# Sequence changes in a minibinder against a Sphingomonadales putative transcriptional regulator

The binder covers a largely hydrophobic surface on its target, a putative transcriptional regulator from Sphingomonadales. This surface combines an N-terminal stretch rich in glycine and aromatic residues with the C-terminal helices, where charged residues border the nonpolar ones.

Target sequence: MEMMGGWDDAFGPKGPFGPGGPFGPGGPFGKRGGGRRRRMFASGELRLALLKLLGDEPRHGYELIKAIEELTGGSYAPSPGTVYPTLSLLEDEGAIEPAKGDETRKAYEVSAAGREELAERGEEVEALMERLAGHGEHRRAYATPEMFRAVGNLATVLKNRARSGKLNEDTVREIVDLVDDLAKKIERL

Starting binder, 90 residues in four helices: SKMKRFLEKIRDQLREAEDKEDLRERIKISVEIIREMLRNPGGKSSEDKAHLLIFLIANEVIILMLKNGISDEDIELFFEFIDEQIEDAD

In silico complex, binder last:
Amino acid sequence: MEMMGGWDDAFGPKGPFGPGGPFGPGGPFGKRGGGRRRRMFASGELRLALLKLLGDEPRHGYELIKAIEELTGGSYAPSPGTVYPTLSLLEDEGAIEPAKGDETRKAYEVSAAGREELAERGEEVEALMERLAGHGEHRRAYATPEMFRAVGNLATVLKNRARSGKLNEDTVREIVDLVDDLAKKIERL
Amino acid sequence: SKMKRFLEKIRDQLREAEDKEDLRERIKISVEIIREMLRNPGGKSSEDKAHLLIFLIANEVIILMLKNGISDEDIELFFEFIDEQIEDAD
């Protein structure tokens, strides 16, 4: 990030909206229709979730759809049009195989190679499964309007200090540090 | 004002996000930009600094809410708050 002094620099060619800036032409967000890195799940996360669920027990594709829906508290259910091609990919890669003893060949189980991948990526898998479970209602409690009311109260205080001339450079720096500390504390809740 | 136009351009970039993860990445960049503006405050009034701080705080709040899973309604509350703060910037 280039140093930004006054407003002319912020709107100038080296600012965030200029050529090569993060929001300018040639930046990661300046291209139309490109640069998407993630949807609700990052690329490959559905594949990893399916692999983990099959590592827990052999399942049919429809059981995997239900398992993900239940894991997310009902907030997300992948479509058969997404799940079955992903299962085909996992099978082609050798990570899953038809479940033994399944005469219909509709259920899958994890292979030795798939179990090795789950072990090698254990921390990534655990973080993914926790994030999916965290989409439940318990983490979306009624605190959201209260949080913006609290931010609004801070906004009033900051505007009043600005009007009285008590928002100098040192005070701004201290407030930024307080916001950074608060964010770190909240991250650990 | 110049501060108002700046915040409007940031808000527009956030509204162009295609999904929640894209929004999160855009907000992280916005936070970095606002922090640099606050570290180098030349040519900014005390009111400019107050509005930049308010925007910084709101962006930090929404990042935390995105981490914990929020609804589209919660995201709209964020944008309604941002829009109100920009309108108050004279």

All structures and outcomes here are computed, with each change judged from a modelled complex and nothing measured. Each candidate is made from, and compared with, the parent sequence, meaning the best design so far. Residues belong to the binder unless marked as the target's.

## Candidate 1: Ser46→Val, Glu47→Arg, Leu53→Ala

Together these changes are predicted to impair binding and are dropped. On helix 3, Leu53 nestles against target Leu158, Leu167, Val172 and Ile175, while Ser46 touches target Ala162 and Glu47 is peripheral. The candidate cannot be placed reliably on the target. Alanine probably leaves the hydrophobic patch underfilled, though its effect is not isolated.

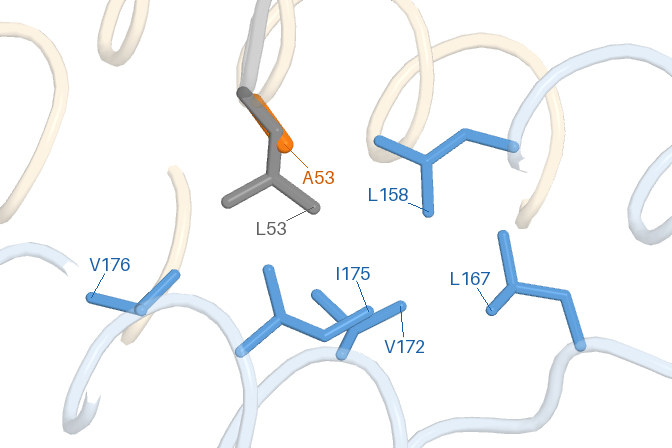
Leu53→Ala, with the old side chain gray, the new one orange, and target Leu158, Leu167, Val172 and Ile175 blue. In every panel, a dashed line is a polar contact in that particular model; the discussion ignores those that don't recur across predictions.

## Candidate 2: Ile29→Met, Pro41→Lys, Ala50→Asp

This set is computed to be unfavorable, so the parent sequence stands. Ile29 on helix 2 meets target Pro22, Phe23 and Phe29, loop residue Pro41 meets target Glu169, and Ala50 on helix 3 faces target Leu158. Burying an aspartate beside that leucine could be costly, but the new binding geometry is too uncertain to confirm this.

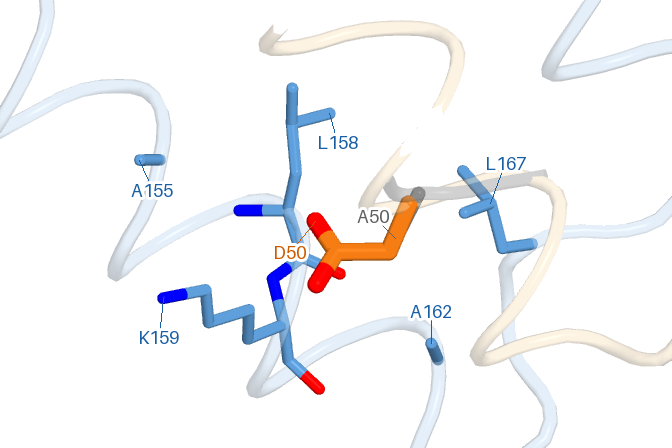
Ala50→Asp overlaid on the parent pose, near target Ala155, Leu158 and Lys159.

## Candidate 3: Phe78→Tyr

Predicted binding is essentially unchanged, and the change is not kept. Either ring on helix 4 rests against target Phe148. A salt bridge appears between Arg39 and target Asp180 without evident benefit.

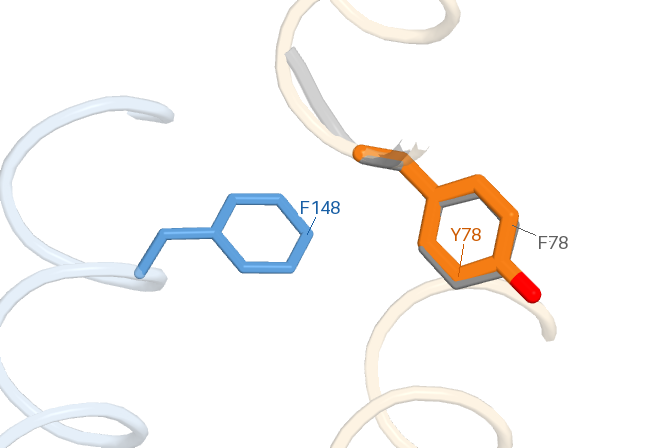
Phe78→Tyr beside target Phe148, with the old binder overlaid on the new pose.

## Candidate 4: Ile10→Thr, Asp19→Thr, Ala50→Leu

The combination is predicted to destabilize the complex and is discarded. Ile10 on helix 1 contacts target Phe17 and Phe23, whereas loop residue Asp19 has no lasting partner. No dependable pose emerges. Threonine at position 10 may offer those rings too little nonpolar surface, and leucine at 50 may crowd target Leu158.

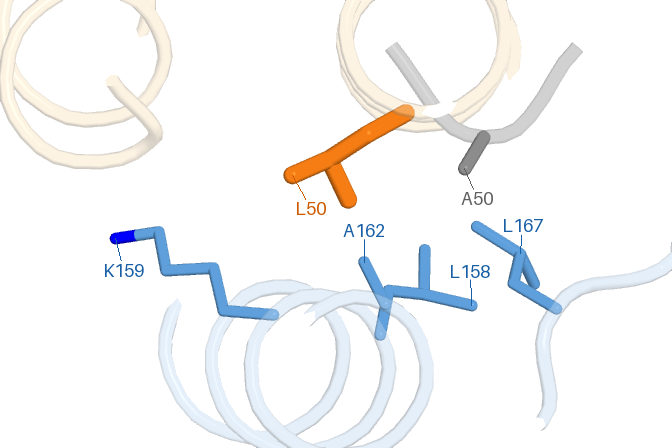
Ala50→Leu near target Leu158, Lys159, Ala162 and Leu167.

## Candidate 5: Met3→Phe, Asp19→Trp, His51→Trp

These changes are computed to be strongly unfavorable, and none is retained. Met3 on helix 1 lies against target Trp7, and His51 on helix 3 only grazes target Lys159. The bulky new rings may be hard to accommodate, but without a trustworthy pose the contacts cannot explain so large a loss.

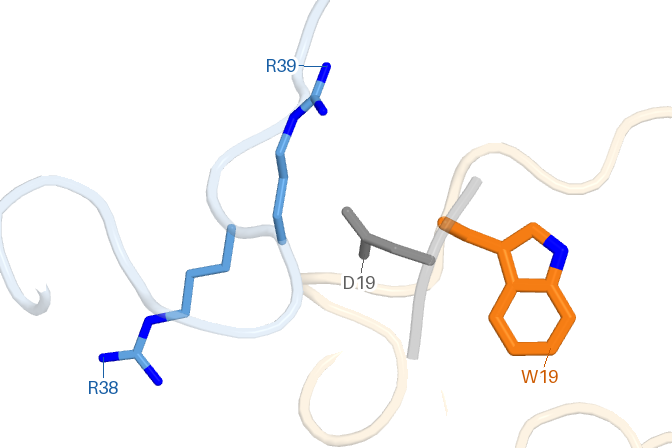
Asp19→Trp overlaid on the parent pose, with target Arg38 and Arg39.

## Candidate 6: Phe6→Thr, Glu36→Met, Phe81→Tyr

This candidate is predicted to impair binding and is set aside. Phe6 on helix 1 sits among target Trp7, Ala10, Phe11 and Phe17, and Phe81 on helix 4 covers target Phe148, Val151 and Gly152. Glu36 makes no consistent contact. The new pose is uncertain, but removing one ring and adding a hydroxyl to another could each disturb hydrophobic packing.

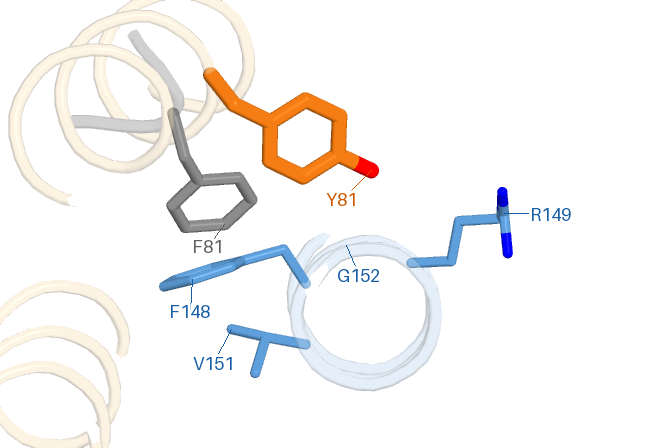
Phe81→Tyr overlaid on the parent pose, near target Phe148, Val151 and Gly152.

## Candidate 7: Leu77→Ile

The change is predicted to improve binding and enters the parent sequence. Leu77 on helix 4 only brushes target Thr144 and Pro145, while isoleucine settles against both and reaches target Phe148, which Met65 stops touching. Since the isomers are similarly hydrophobic, the gain probably comes from shape, with branching nearer the backbone suiting this spot.

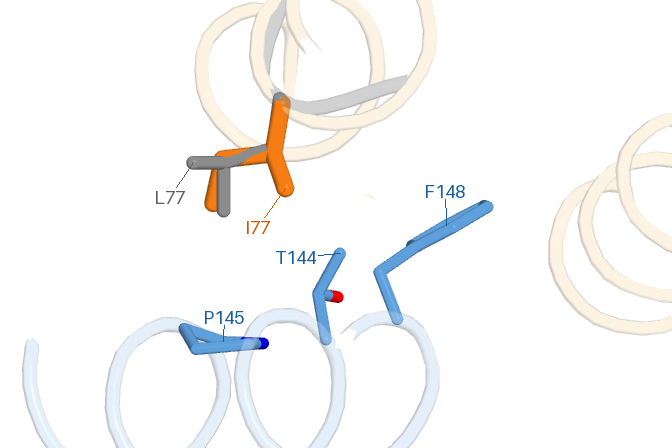
Leu77→Ile with target Thr144, Pro145 and Phe148, the old binder overlaid on the new pose.

## Candidate 8: Phe78→Tyr

With Ile77 present, this change is again computed to be neutral, and Phe78 stays. Contact with target Phe148 persists, so the hydroxyl seems to add little. Elsewhere, Asn68 gains a backbone hydrogen bond to target Arg139, while the losses include a salt bridge from Lys67 to target Glu187.

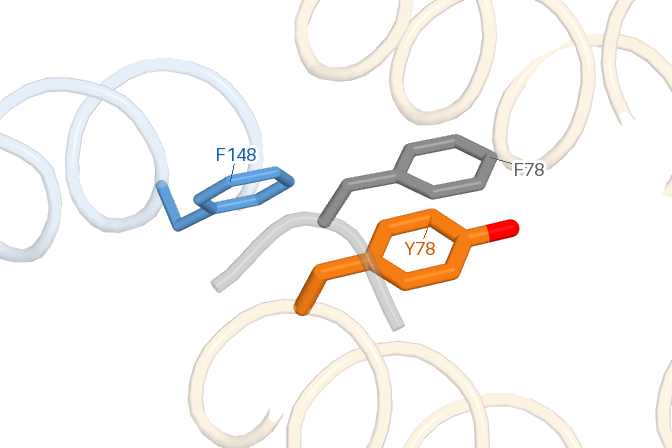
Phe78→Tyr next to target Phe148.

## Candidate 9: Asp22→Glu

The complex is predicted to be about as stable as before, so Asp22 remains. This helix 2 position trades a salt bridge with target Arg32 for contact with target Phe29, and the effects may cancel.

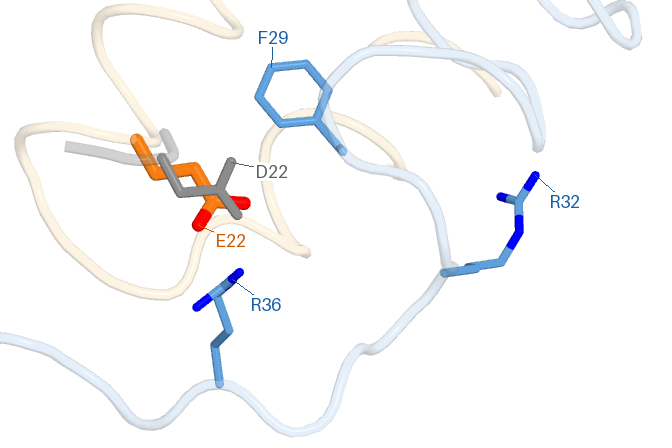
Asp22→Glu with target Phe29, Arg32 and Arg36.

## Candidate 10: Asp12→Glu, Ala50→Asn, Phe81→His

This set is predicted to destabilize the complex severely and is rejected. In the parent sequence, Asp12 on helix 1 pairs with target Arg36, while Ala50 and Phe81 face target Leu158 and Phe148, respectively. Polar replacements plausibly suit those nonpolar neighbors poorly, although the candidate has no reliable pose in which to check.

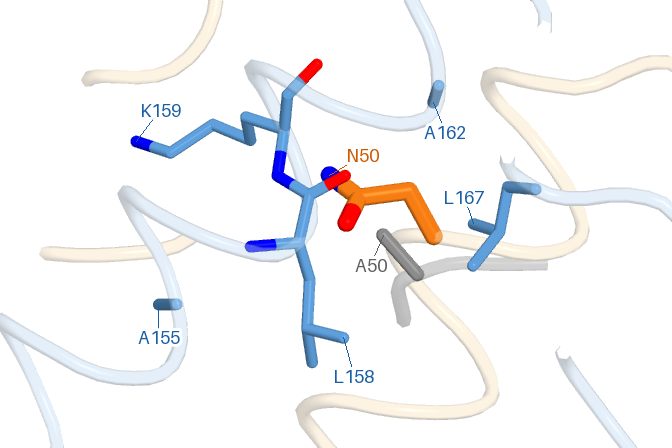
Ala50→Asn among target Ala155, Leu158, Lys159 and Ala162.

## Candidate 11: Lys9→Arg, Ser46→Gln, Glu60→Arg

These changes are computed to be favorable, and all carry forward. On helix 3, Glu60 sits near the like-charged target Asp180. Arginine forms a salt bridge there and still touches target Val179. Gln46 keeps serine's contact with target Ala162 and reaches farther, hydrogen bonding to the loop backbone of target Gly165, Lys166 and Leu167. On helix 1, Arg9 retains target Phe17 but loses target Phe11. The charge reversal and hydrogen bonds are likely contributors, though neither is tested alone.

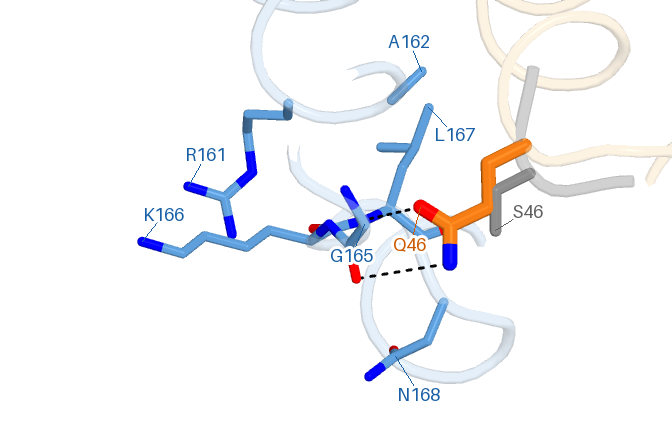
Ser46→Gln beside target Ala162, Gly165, Lys166 and Leu167.

## Candidate 12: Met37→Lys, Leu56→Tyr

The pair is predicted to stabilize the complex and joins the parent sequence. On helix 2, Lys37 exchanges methionine's packing against target Met4, Trp7 and Ala10 for a salt bridge with target Asp9. On helix 3, Leu56 hardly reaches target Val176, whereas tyrosine spans target Val176, Val179 and Asp180 and hydrogen bonds to the aspartate. A ring with a polar tip seems suited to this border between nonpolar and charged surface. The binder also shifts, bringing Lys49 to target Leu167, so credit cannot be assigned to either change.

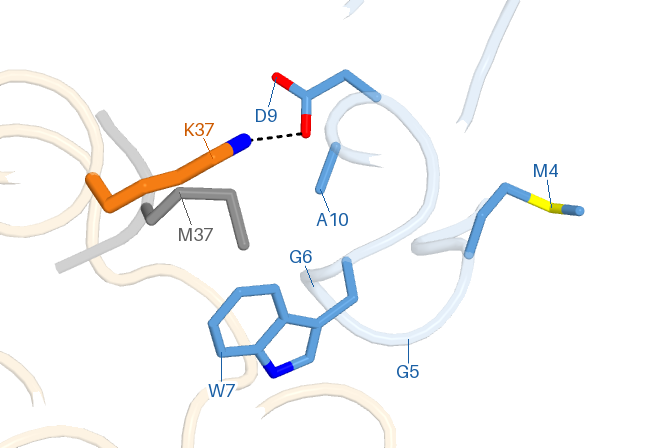
Met37→Lys with target Met4, Trp7, Asp9 and Ala10.

## Candidate 13: Ile57→Ser

The computed effect is negligible, and Ile57 is retained. Serine on helix 3 keeps contact with target Val179 but loses target Val151 and Leu154. Such a loss would ordinarily be costly, and the contacts do not explain the tolerance.

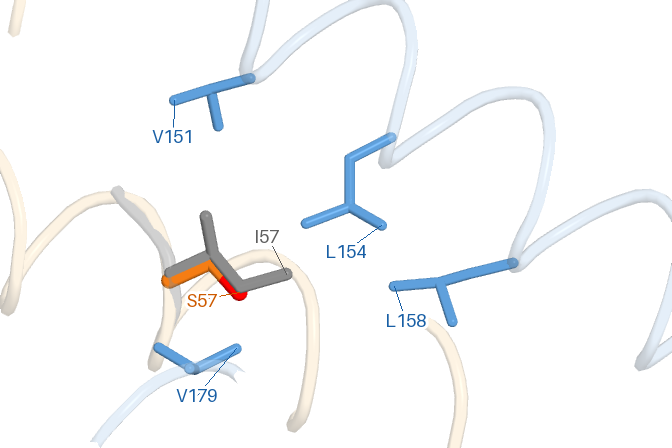
Ile57→Ser near target Val151, Leu154 and Val179.

## Candidate 14: Glu18→Asp, Met65→Glu, Glu80→Arg

Together these changes are predicted to improve binding, and the candidate becomes the parent sequence. On helix 3, Glu65 replaces methionine's packing against target Thr144 and Met147 with a hydrogen bond to that threonine. Loop residue Asp18 only skims target Gly30 and Arg32, and position 80 on helix 4 has no regular partner before or after. Elsewhere, Arg9 gains target Phe11, and Gln13 and Ile33 gain target Phe17. The benefit could come from the hydrogen bond or these indirect adjustments.

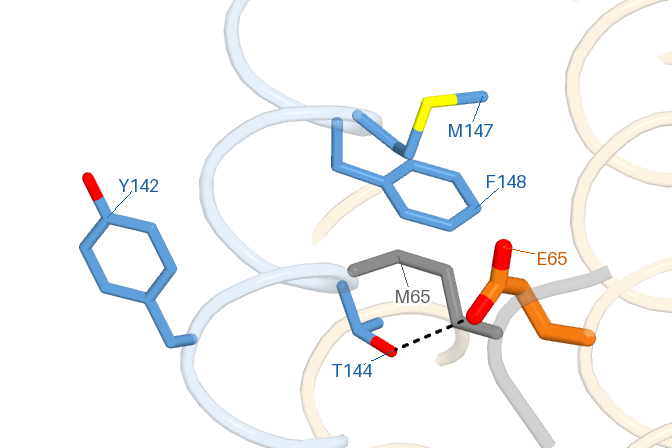
Met65→Glu with target Tyr142, Thr144 and Met147.

## Candidate 15: Lys49→Ser, Ile62→Gly, Ile70→Thr

The combination is computed to be unfavorable and is not adopted. On helix 3, Lys49 lies along target Leu167 and Val172 and hydrogen bonds to that leucine's backbone. Serine loses the bond and most of the packing. Gly62 all but gives up target Phe148 and may also weaken its own helix. Loop position 70 is marginal either way.

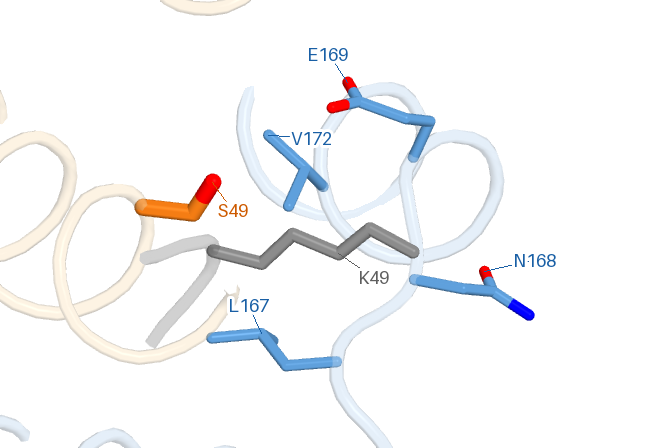
Lys49→Ser beside target Leu167, Glu169 and Val172.

## Candidate 16: Ile29→Ala, Leu52→Ala, Leu64→Phe

These changes are predicted to impair binding, leaving the parent sequence in place. Ala29 keeps target Phe23 but loses target Pro16 and Phe17. On helix 3, Ala52 still touches target Trp7, and Phe64 swaps target Ala183 for target Tyr142. Tyr56 also loses packing against target Val176 and Asp180. Thinner hydrophobic coverage is a plausible cause.

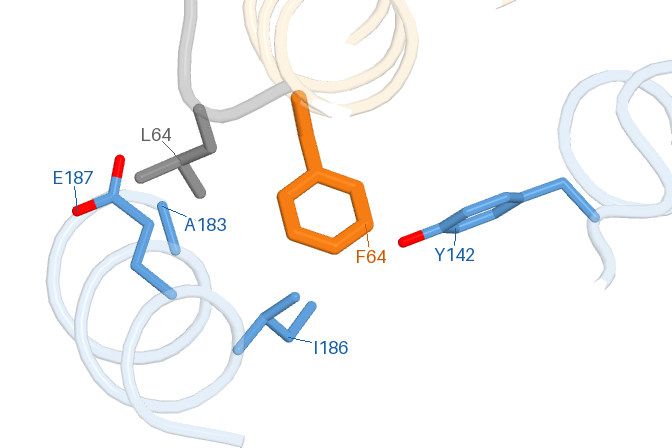
Leu64→Phe with target Tyr142, Ala183, Ile186 and Glu187.

## The final design and what the target favors

Candidate 14 is the best overall, with predicted binding far better than at the start and a confidently modelled interface. It carries Lys9→Arg, Glu18→Asp, Met37→Lys, Ser46→Gln, Leu56→Tyr, Glu60→Arg, Met65→Glu, Leu77→Ile and Glu80→Arg.

Final sequence: SKMKRFLERIRDQLREADDKEDLRERIKISVEIIREKLRNPGGKSQEDKAHLLIFYIANRVIILELKNGISDEDIEIFFRFIDEQIEDAD

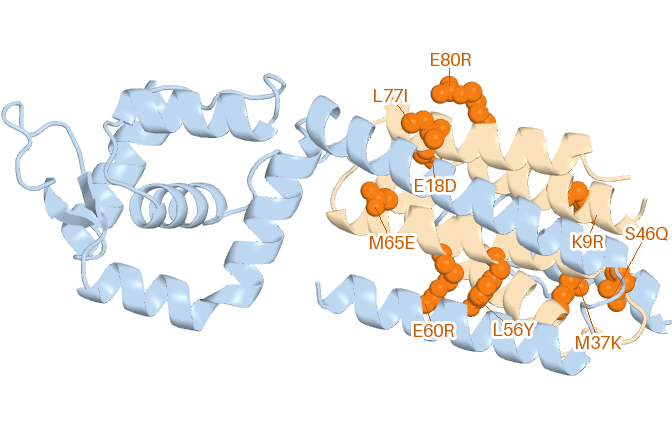
The final complex, with the target pale blue, the binder pale orange, and side chains that differ from the start as orange spheres.

The predictions favor a hydrophobic center. Phe6, Ile10 and Ile29 meet the target's N-terminal aromatics, Ala50 and Leu53 face target Leu158, and Ile62, Ile77 and Phe81 surround target Phe148. Only Ile77 shows a benefit in isolation, while tyrosine at 78, glutamate at 22 and serine at 57 are tolerated.

Around that center, the predictions favor polar groups that reach a partner: Gln46 and Lys49 for the backbone of target Leu167, Tyr56 and Arg60 for target Asp180, Lys37 for target Asp9, and Glu65 for target Thr144. They argue against enlarging Ala50, making position 81 more polar, placing an acid at 60, or shortening Phe6, Ile29, Lys49, Leu53 or Ile62, although each of these cautions is inferred from changes made in combination.